# A nanobody against a Chloroflexota metallopeptidase family protein

The site on this metallopeptidase family protein, from a Chloroflexota bacterium, posed a problem of mixed chemistry. An exposed strand ran beside a helix bearing both hydrocarbon and acidic side chains, so a binder had to cover greasy surface while satisfying the polar groups around it.

Target sequence: MDPLEEIERVEQLTEEALRGLPEPLRSAAQELLVTVSHKPGVDLYGEFYGLPKGIEGGLGEPPPEVTLYAATLLADFPDAEALRREVRRTLIHEIGHYLGLSEEDLHARGLE

Starting nanobody (VHH): EVQLVESGGGLVQAGGSLRLSCVASGITYWPGLLAWYRQPPGNERDWVATIASLNTGYADSVKGRFTVSRDNAKNTLYLQMNSLEPEDTATYYCWDNRRRIWGQGTLVTVSS

The two are predicted to dock like this:
């Protein structure tokens, strides 16, 4: 699968996951830049970069960002349903970093 | 070598509109997180707008007046600037986040 097709597939799954997020994750996602990157050799499914919610950056700074790594996700999750699940899981965990939520906090809220 | 070249700057009256372009040369596919920054005379470079895979972000000072977009077929990033104010006077720079490269800039002067 070429890099563009891999990005597009993961983008579609990410968009689907974003639409299905409950609060407070849905509102938090609107405060973040969300992108899908194709970068082989990165041993990550996703990454959060920036300051957590409530900690203000400098004027003239972009919002924090969440990146999902298409090459890694597709390599580890060739099954379509497993991929869908892991994209959602990855997205939730990275937004959780922005919100300062632990995995325990996410679980208690039914967000996993 | 990838190079970013901005264009479309100029002198415009307050309340006017201008569209900036940034073309990436040296590649046939220009994905990822792309942004506009601006540097007002005598000041630091400030973030203006970013286009990511799934959403966009805007500095508060330009929200509702500026629109960032991309044309993947032309490897071009755009900034549509409406309702321009004298405070928008700056050199505008294109930024490729993945490659960490800047364009050379295009000057926008908004006269009252």
């Amino acid at each position: 699968m070429d890099p563009l097709e891999e990005i597009e597939r993961v983008e579609q799954l990410t968009e689907e996951a974003l639409r299905g997020l409950p609060e407070p994750l849905r509102s938090a996602a609107q405060e973040l830049l969300v992108t899908v990157s194709h970068k082989p050799g990165v041993d990550l499914y996703g990454e959060f970069y920036g300051l957590p919610k409530g900690i203000e950056g400098g004027l003239g700074e972009p919002p924090p960002e969440v990146t999902l790594y298409a090459a890694t996700l597709l390599a580890d999750f060739p099954d379509a349903e497993a991929l869908r699940r892991e994209v959602r899981r990855t997205l939730i965990h990275e937004i959780g970093h922005y919100l300062g939520l632990s995995e325990e906090d996410l679980h208690a809220r039914g967000l996993e | 070598e990838v190079q970013l070249v901005e264009s479309g700057g100029g002198l415009v009256q307050a309340g006017g509109s201008l569209r900036l372009s940034c073309v990436a040369s040296g590649i046939t596919y220009w994905p990822g997180l792309l942004a506009w920054y601006r540097q007002p005379p005598g000041n630091e470079r400030d973030w203006v707008a970013t286009i990511a895979s799934l959403n966009t972000g805007y500095a508060d000072s330009v929200k509702g007046r500026f629109t960032v977009s991309r044309d993947n077929a032309k490897n071009t990033l755009y900034l549509q600037m409406n309702s321009l104010e004298p405070e928008d006077t700056a050199t505008y720079y294109c930024w490729d986040n993945r490659r960490r490269i800047w364009g050379q800039g295009t000057l926008v002067t908004v006269s009252s």

All structures and binding effects described here were computed, and however plausible, none was measured. Residues are numbered sequentially along each chain, without an antibody numbering scheme.

In the starting model, CDR2 residues 53–55 hydrogen-bonded along the target's L32–V36 stretch. The nanobody's framework W47 lay against the target's G60–P63 loop, and its CDR1 residue Y29 against the target's L4 and I7. Each round mutated the template, meaning the best design up to that point, and was compared with it.

## The target helix and its N-terminal end

Round 1 tested L54Y, which on this prediction would weaken binding. In CDR2, L54 had rested against the target's E15, L18 and V34, with a backbone hydrogen bond to V34. The tyrosine variant could not be placed reliably, perhaps because its hydroxyl suited this partly greasy patch poorly.

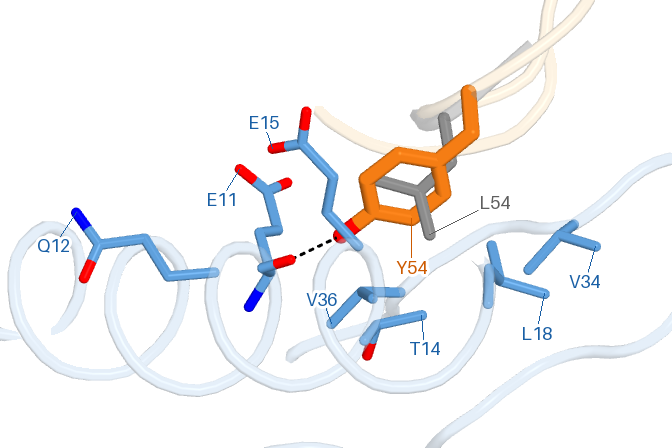
L54Y beside target E11, E15, L18 and V34, with the old side chain gray, the new one orange and target residues blue. These views use one predicted model apiece and draw its polar contacts as dashes; the description keeps to bonds found in a majority of the models.

With Y29D in round 2, binding probably improved. The CDR1 tyrosine's packing against target L4 and I7 gave way to an aspartate that only grazed target K39, while the nanobody's N97 gained a hydrogen bond to target E65. The benefit may have come from a shift in pose more than from the aspartate itself. Y29D entered the template.

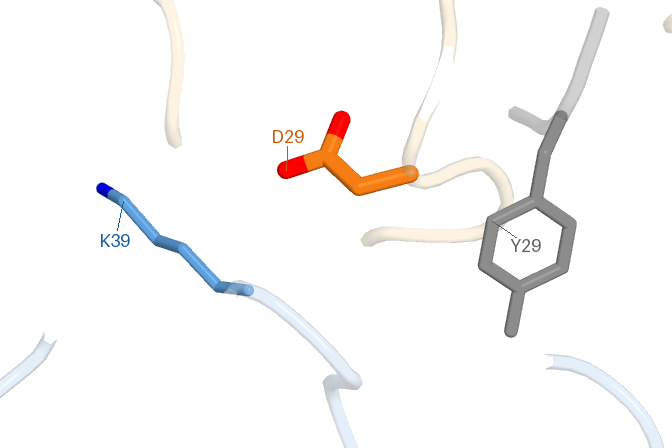
Y29D near target K39, with the old binder laid onto the new pose.

## CDR2 over the target strand

Round 3 introduced T50F, and predicted affinity fell far below the template's. The small CDR2 threonine had sat against target L33, whereas phenylalanine yielded no trustworthy model of the complex. The ring was probably too large for the space.

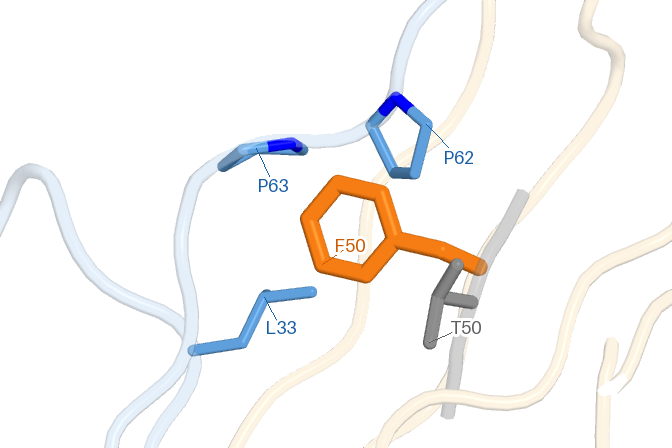
T50F with target L33, P62 and P63.

The short version for T50Y, in round 4, was likely much worse binding. Replacing the same threonine contact with a second aromatic again left the pose uncertain, which suggested that size mattered more than the presence of a hydroxyl.

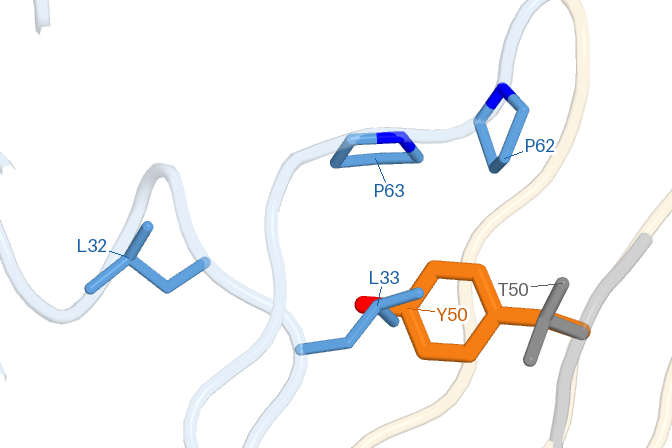
T50Y near target L33, P62 and P63, with the variant laid onto the earlier design's pose.

As for A52L+G57D in round 5, the nanobody was predicted to bind far more loosely. In CDR2, A52 had touched target T35 and G57 had brushed target L33; no dependable pose remained afterwards. Either larger side chain could have crowded the strand.

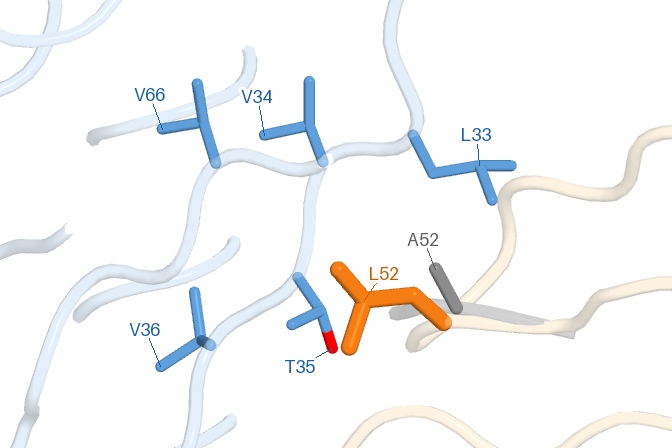
A52L over target L33–V36, with the variant laid onto the earlier design's pose.

## CDR1 near the end of the strand

Round 6 tried P31T, which by the calculation would make binding weaker. The CDR1 proline had no consistent target contact, and threonine only skimmed target I7. That may have been too little return for giving up proline's rigidity.

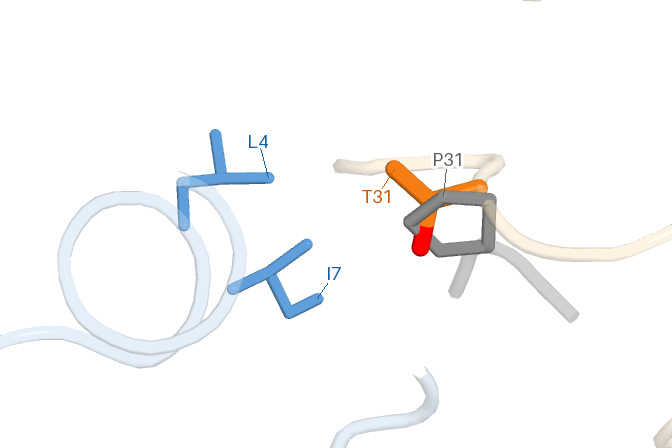
P31T near target L4 and I7.

For P31D in round 7, binding probably strengthened. Unlike proline, the aspartate packed against target I7 and hydrogen-bonded to the backbone of target H38, and the nanobody's R98 came to rest on target K39. A short acceptor side chain seemed well suited to anchoring CDR1 here, and P31D was kept.

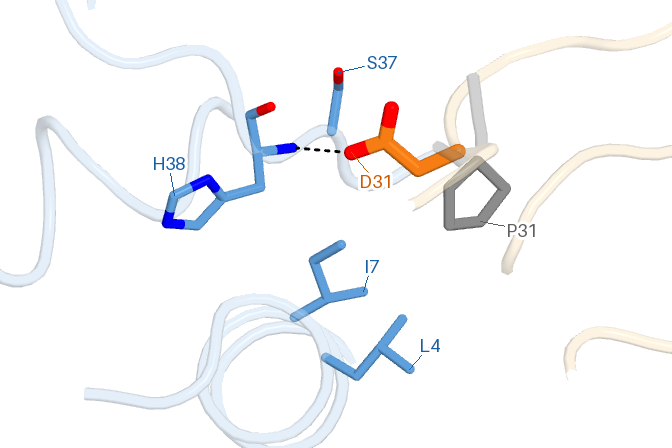
P31D with target I7, S37 and H38.

## The groove between helix and strand

Round 8 combined L54F+R98E, and computed affinity rose above the template's. Phenylalanine retained leucine's contacts with target T14, E15, L18 and V34, kept the backbone bond, and also reached E11 and V36. In CDR3, E98 traded arginine's hydrogen bond to the target H38 backbone for one to target S37, while staying against K39.

Fuller packing and an acid beside the target's lysine were both plausible benefits, but their shares could not be separated. Both mutations were carried forward.

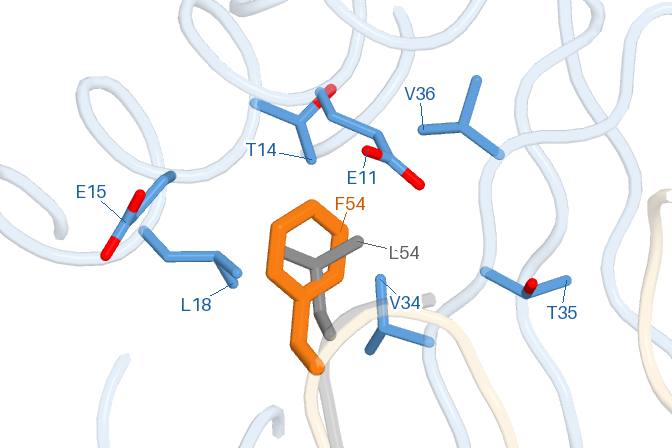
L54F among target E11, T14, E15, L18, V34 and V36.

In brief, L33I+F54L in round 9 likely meant much worse binding. The nanobody's own L33, in CDR1, had contacted target L33, T35 and E65, and isoleucine lost the first of these. Leucine at 54 no longer reached target L18 or V36, and the nanobody's S53 lost its backbone bond to target V34. Thinner packing at either position could have been responsible.

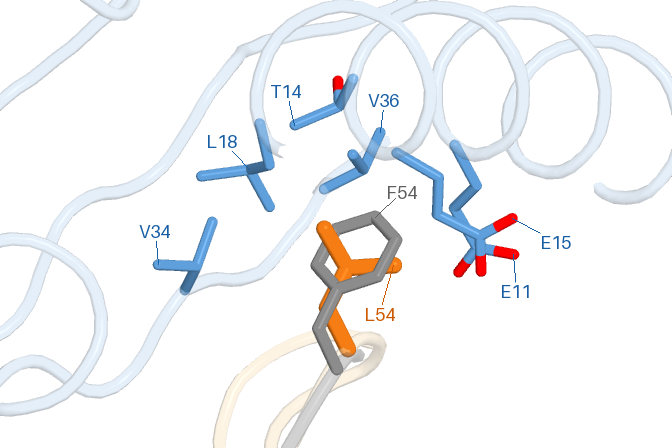
F54L with target E11, T14, E15, L18, V34 and V36.

Round 10's F54V+N55S was modelled as holding the target far less tightly. Valine fell short of target T14, L18 and V36. Serine kept asparagine's hydrogen bond to the target V34 backbone, but lost the one to L32 and the packing on L33. The nanobody's D31 also let go of target H38, so shortening both side chains appeared to loosen more than CDR2.

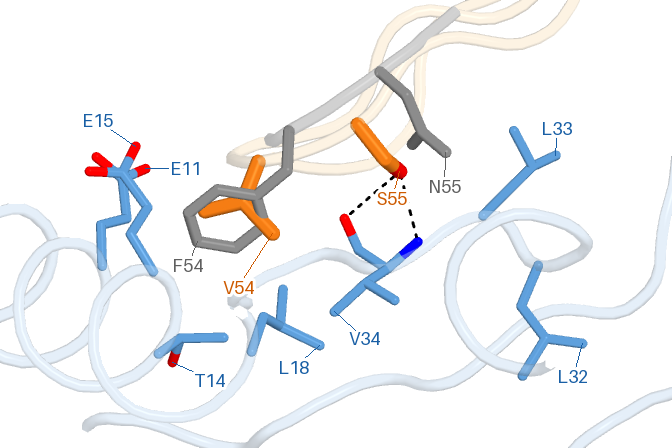
F54V+N55S with target E11, E15, L18 and L32–V34.

## Close contacts along the strand

A52E, in round 11, would make binding much weaker according to the prediction. The alanine had by then settled against target L33, and glutamate gave no credible pose. Together with round 5, this suggested little room at 52, with burial of a charge as a possible further cost.

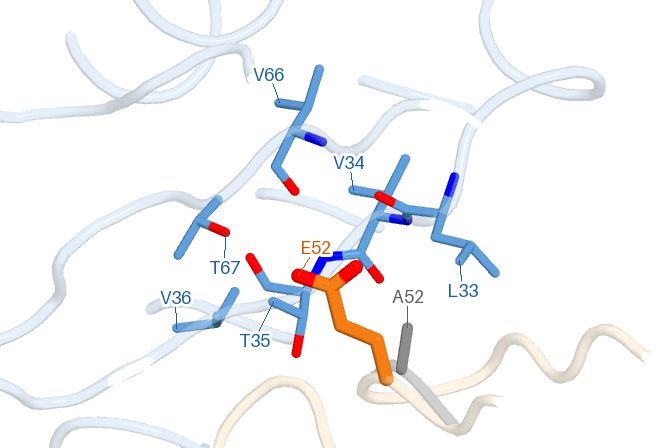
A52E over target L33–V36, with the variant laid onto the earlier design's pose.

With S53K in round 12, binding probably deteriorated sharply. Serine had hydrogen-bonded to target E11 and the backbone of V34 and V36, while touching T35. The lysine variant could not be positioned with confidence. Although its charge complemented E11, its length probably did not fit.

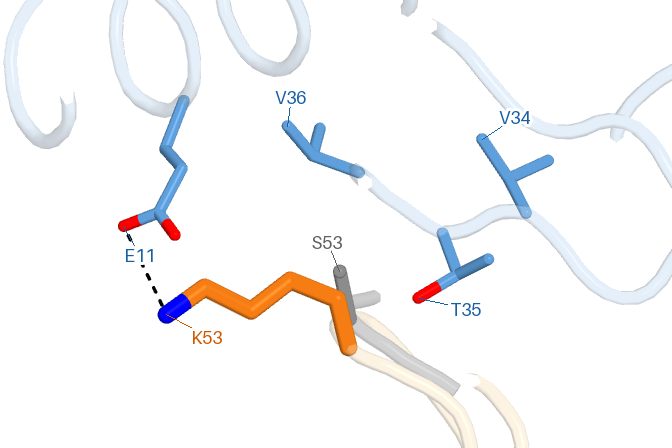
S53K with target E11 and V34–V36.

## The rim and center of the site

Round 13 brought D29Y+N97P, and predicted affinity increased over the template. The nanobody's D29 had come to lie on target L4, close to the like charge of target D2. Restoring tyrosine removed that pairing and gave packing on target P3 and L4. In CDR3, proline gave up the hydrogen bond from N97 to target E65 and made no lasting contact.

Both mutations joined the template. The contrast with round 2 could have reflected the changed surroundings of position 29, or a loop stiffened by proline.

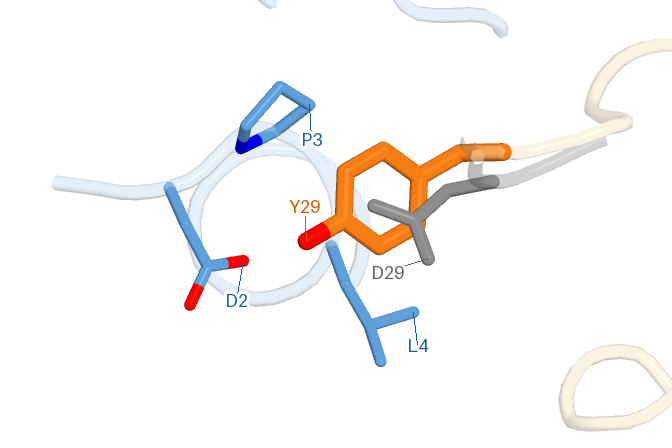
D29Y with target D2, P3 and L4.

The summary for round 14, S53G+E98D, was likely much poorer binding. Glycine kept a backbone bond to target V34 and added one to T35, but lost serine's bonds to E11 and V36. The shorter acid at 98 lost its hydrogen bond to target S37 and scarcely reached K39. Either loss of reach could have explained the drop.

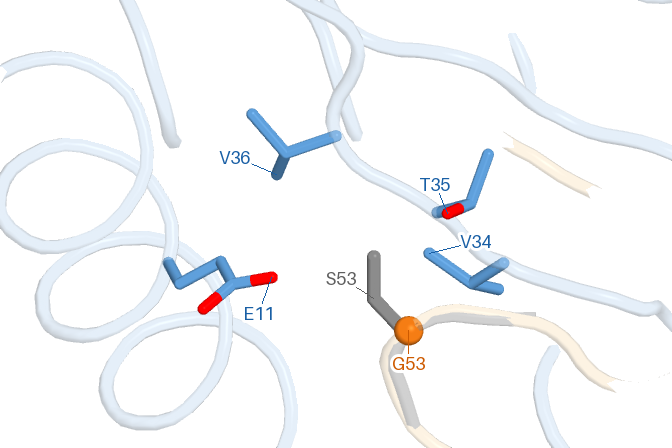
S53G with target E11 and V34–V36.

Turning to G32D+F54M in round 15, the model bound the target far more loosely. The CDR1 glycine had lightly touched target T35 and S37. Aspartate hydrogen-bonded to S37, but the nanobody's D31 and E98 lost their contacts with that serine, possibly through competition among the acids. Methionine kept all of phenylalanine's contacts except target V36. Neither mutation could be blamed alone.

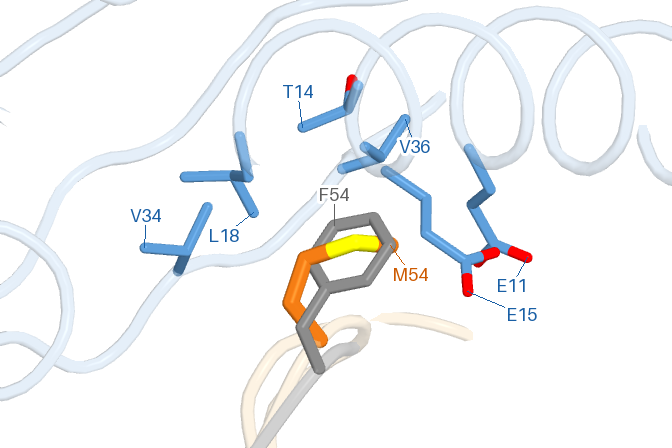
F54M with target E11, T14, E15, L18, V34 and V36.

Round 16 tested G32P, which was forecast to weaken binding. Proline packed against target T35 more firmly than glycine had, but the neighboring D31 lost target I7, S37 and H38. As in round 15, a side chain at 32 seemed to disturb that anchor.

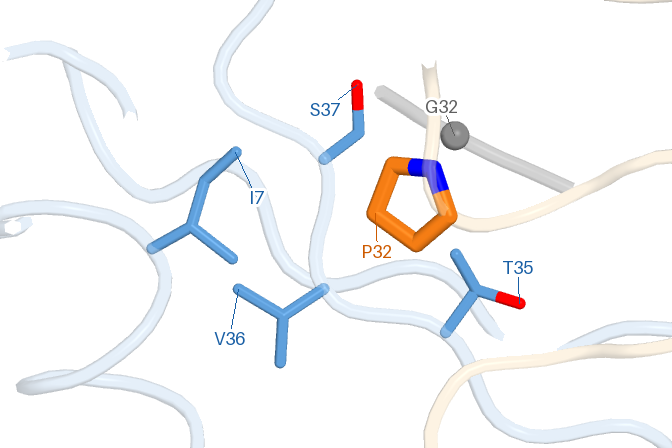
G32P with target I7 and T35–S37.

For S53Y in round 17, binding probably worsened greatly. Tyrosine still hydrogen-bonded to target E11 and contacted T35, but serine's bonds to the target V34 and V36 backbone were gone. The ring may have pushed CDR2 out of alignment with the strand.

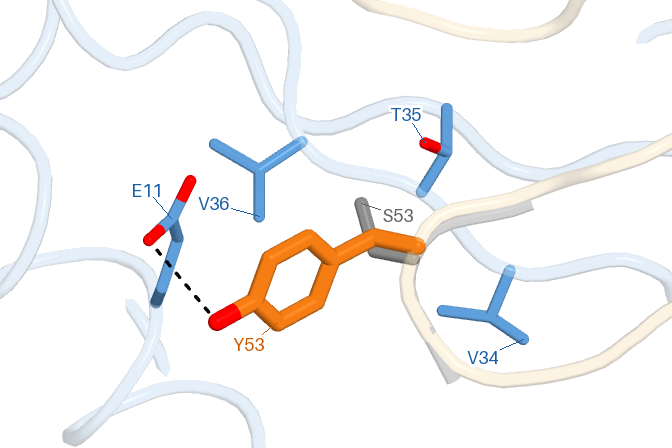
S53Y with target E11 and V34–V36.

## What the target asks of a binder

The best design was the template from round 13, carrying P31D+L54F+N97P+R98E, with position 29 back at tyrosine. Its interface was modelled with confidence, and it was predicted to bind far better than the starting nanobody.

Final sequence: EVQLVESGGGLVQAGGSLRLSCVASGITYWDGLLAWYRQPPGNERDWVATIASFNTGYADSVKGRFTVSRDNAKNTLYLQMNSLEPEDTATYYCWDPERRIWGQGTLVTVSS

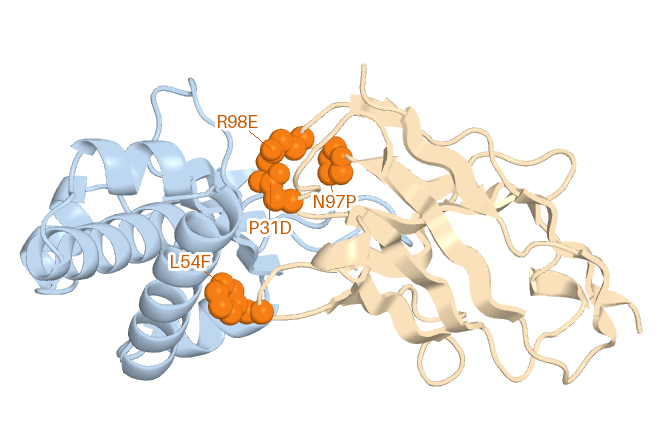
The final complex, with the target pale blue, the binder pale orange and side chains that differ from the start as orange spheres.

The predictions favored a CDR2 fitted closely to the target strand, with small residues at nanobody positions 50 and 52 and serine at 53 bridging target E11 and the strand backbone. The best designs had phenylalanine at 54, filling the groove toward target L18 and V36, and asparagine at 55, bonding to the target L32 and V34 backbone. Neither was tested in isolation.

Around this core, the models favored nanobody D31 bonding to the target H38 backbone, glycine beside it at 32 and, less certainly, E98 reaching target S37 and K39. The nanobody's L33 and W47 supplied packing throughout the later templates, while the preference at 29 appeared to depend on context.

The predictions argued against bulk at nanobody positions 50, 52 and 53, tyrosine at 54, and any new contact that came at the expense of the existing hydrogen bonds to the target's backbone.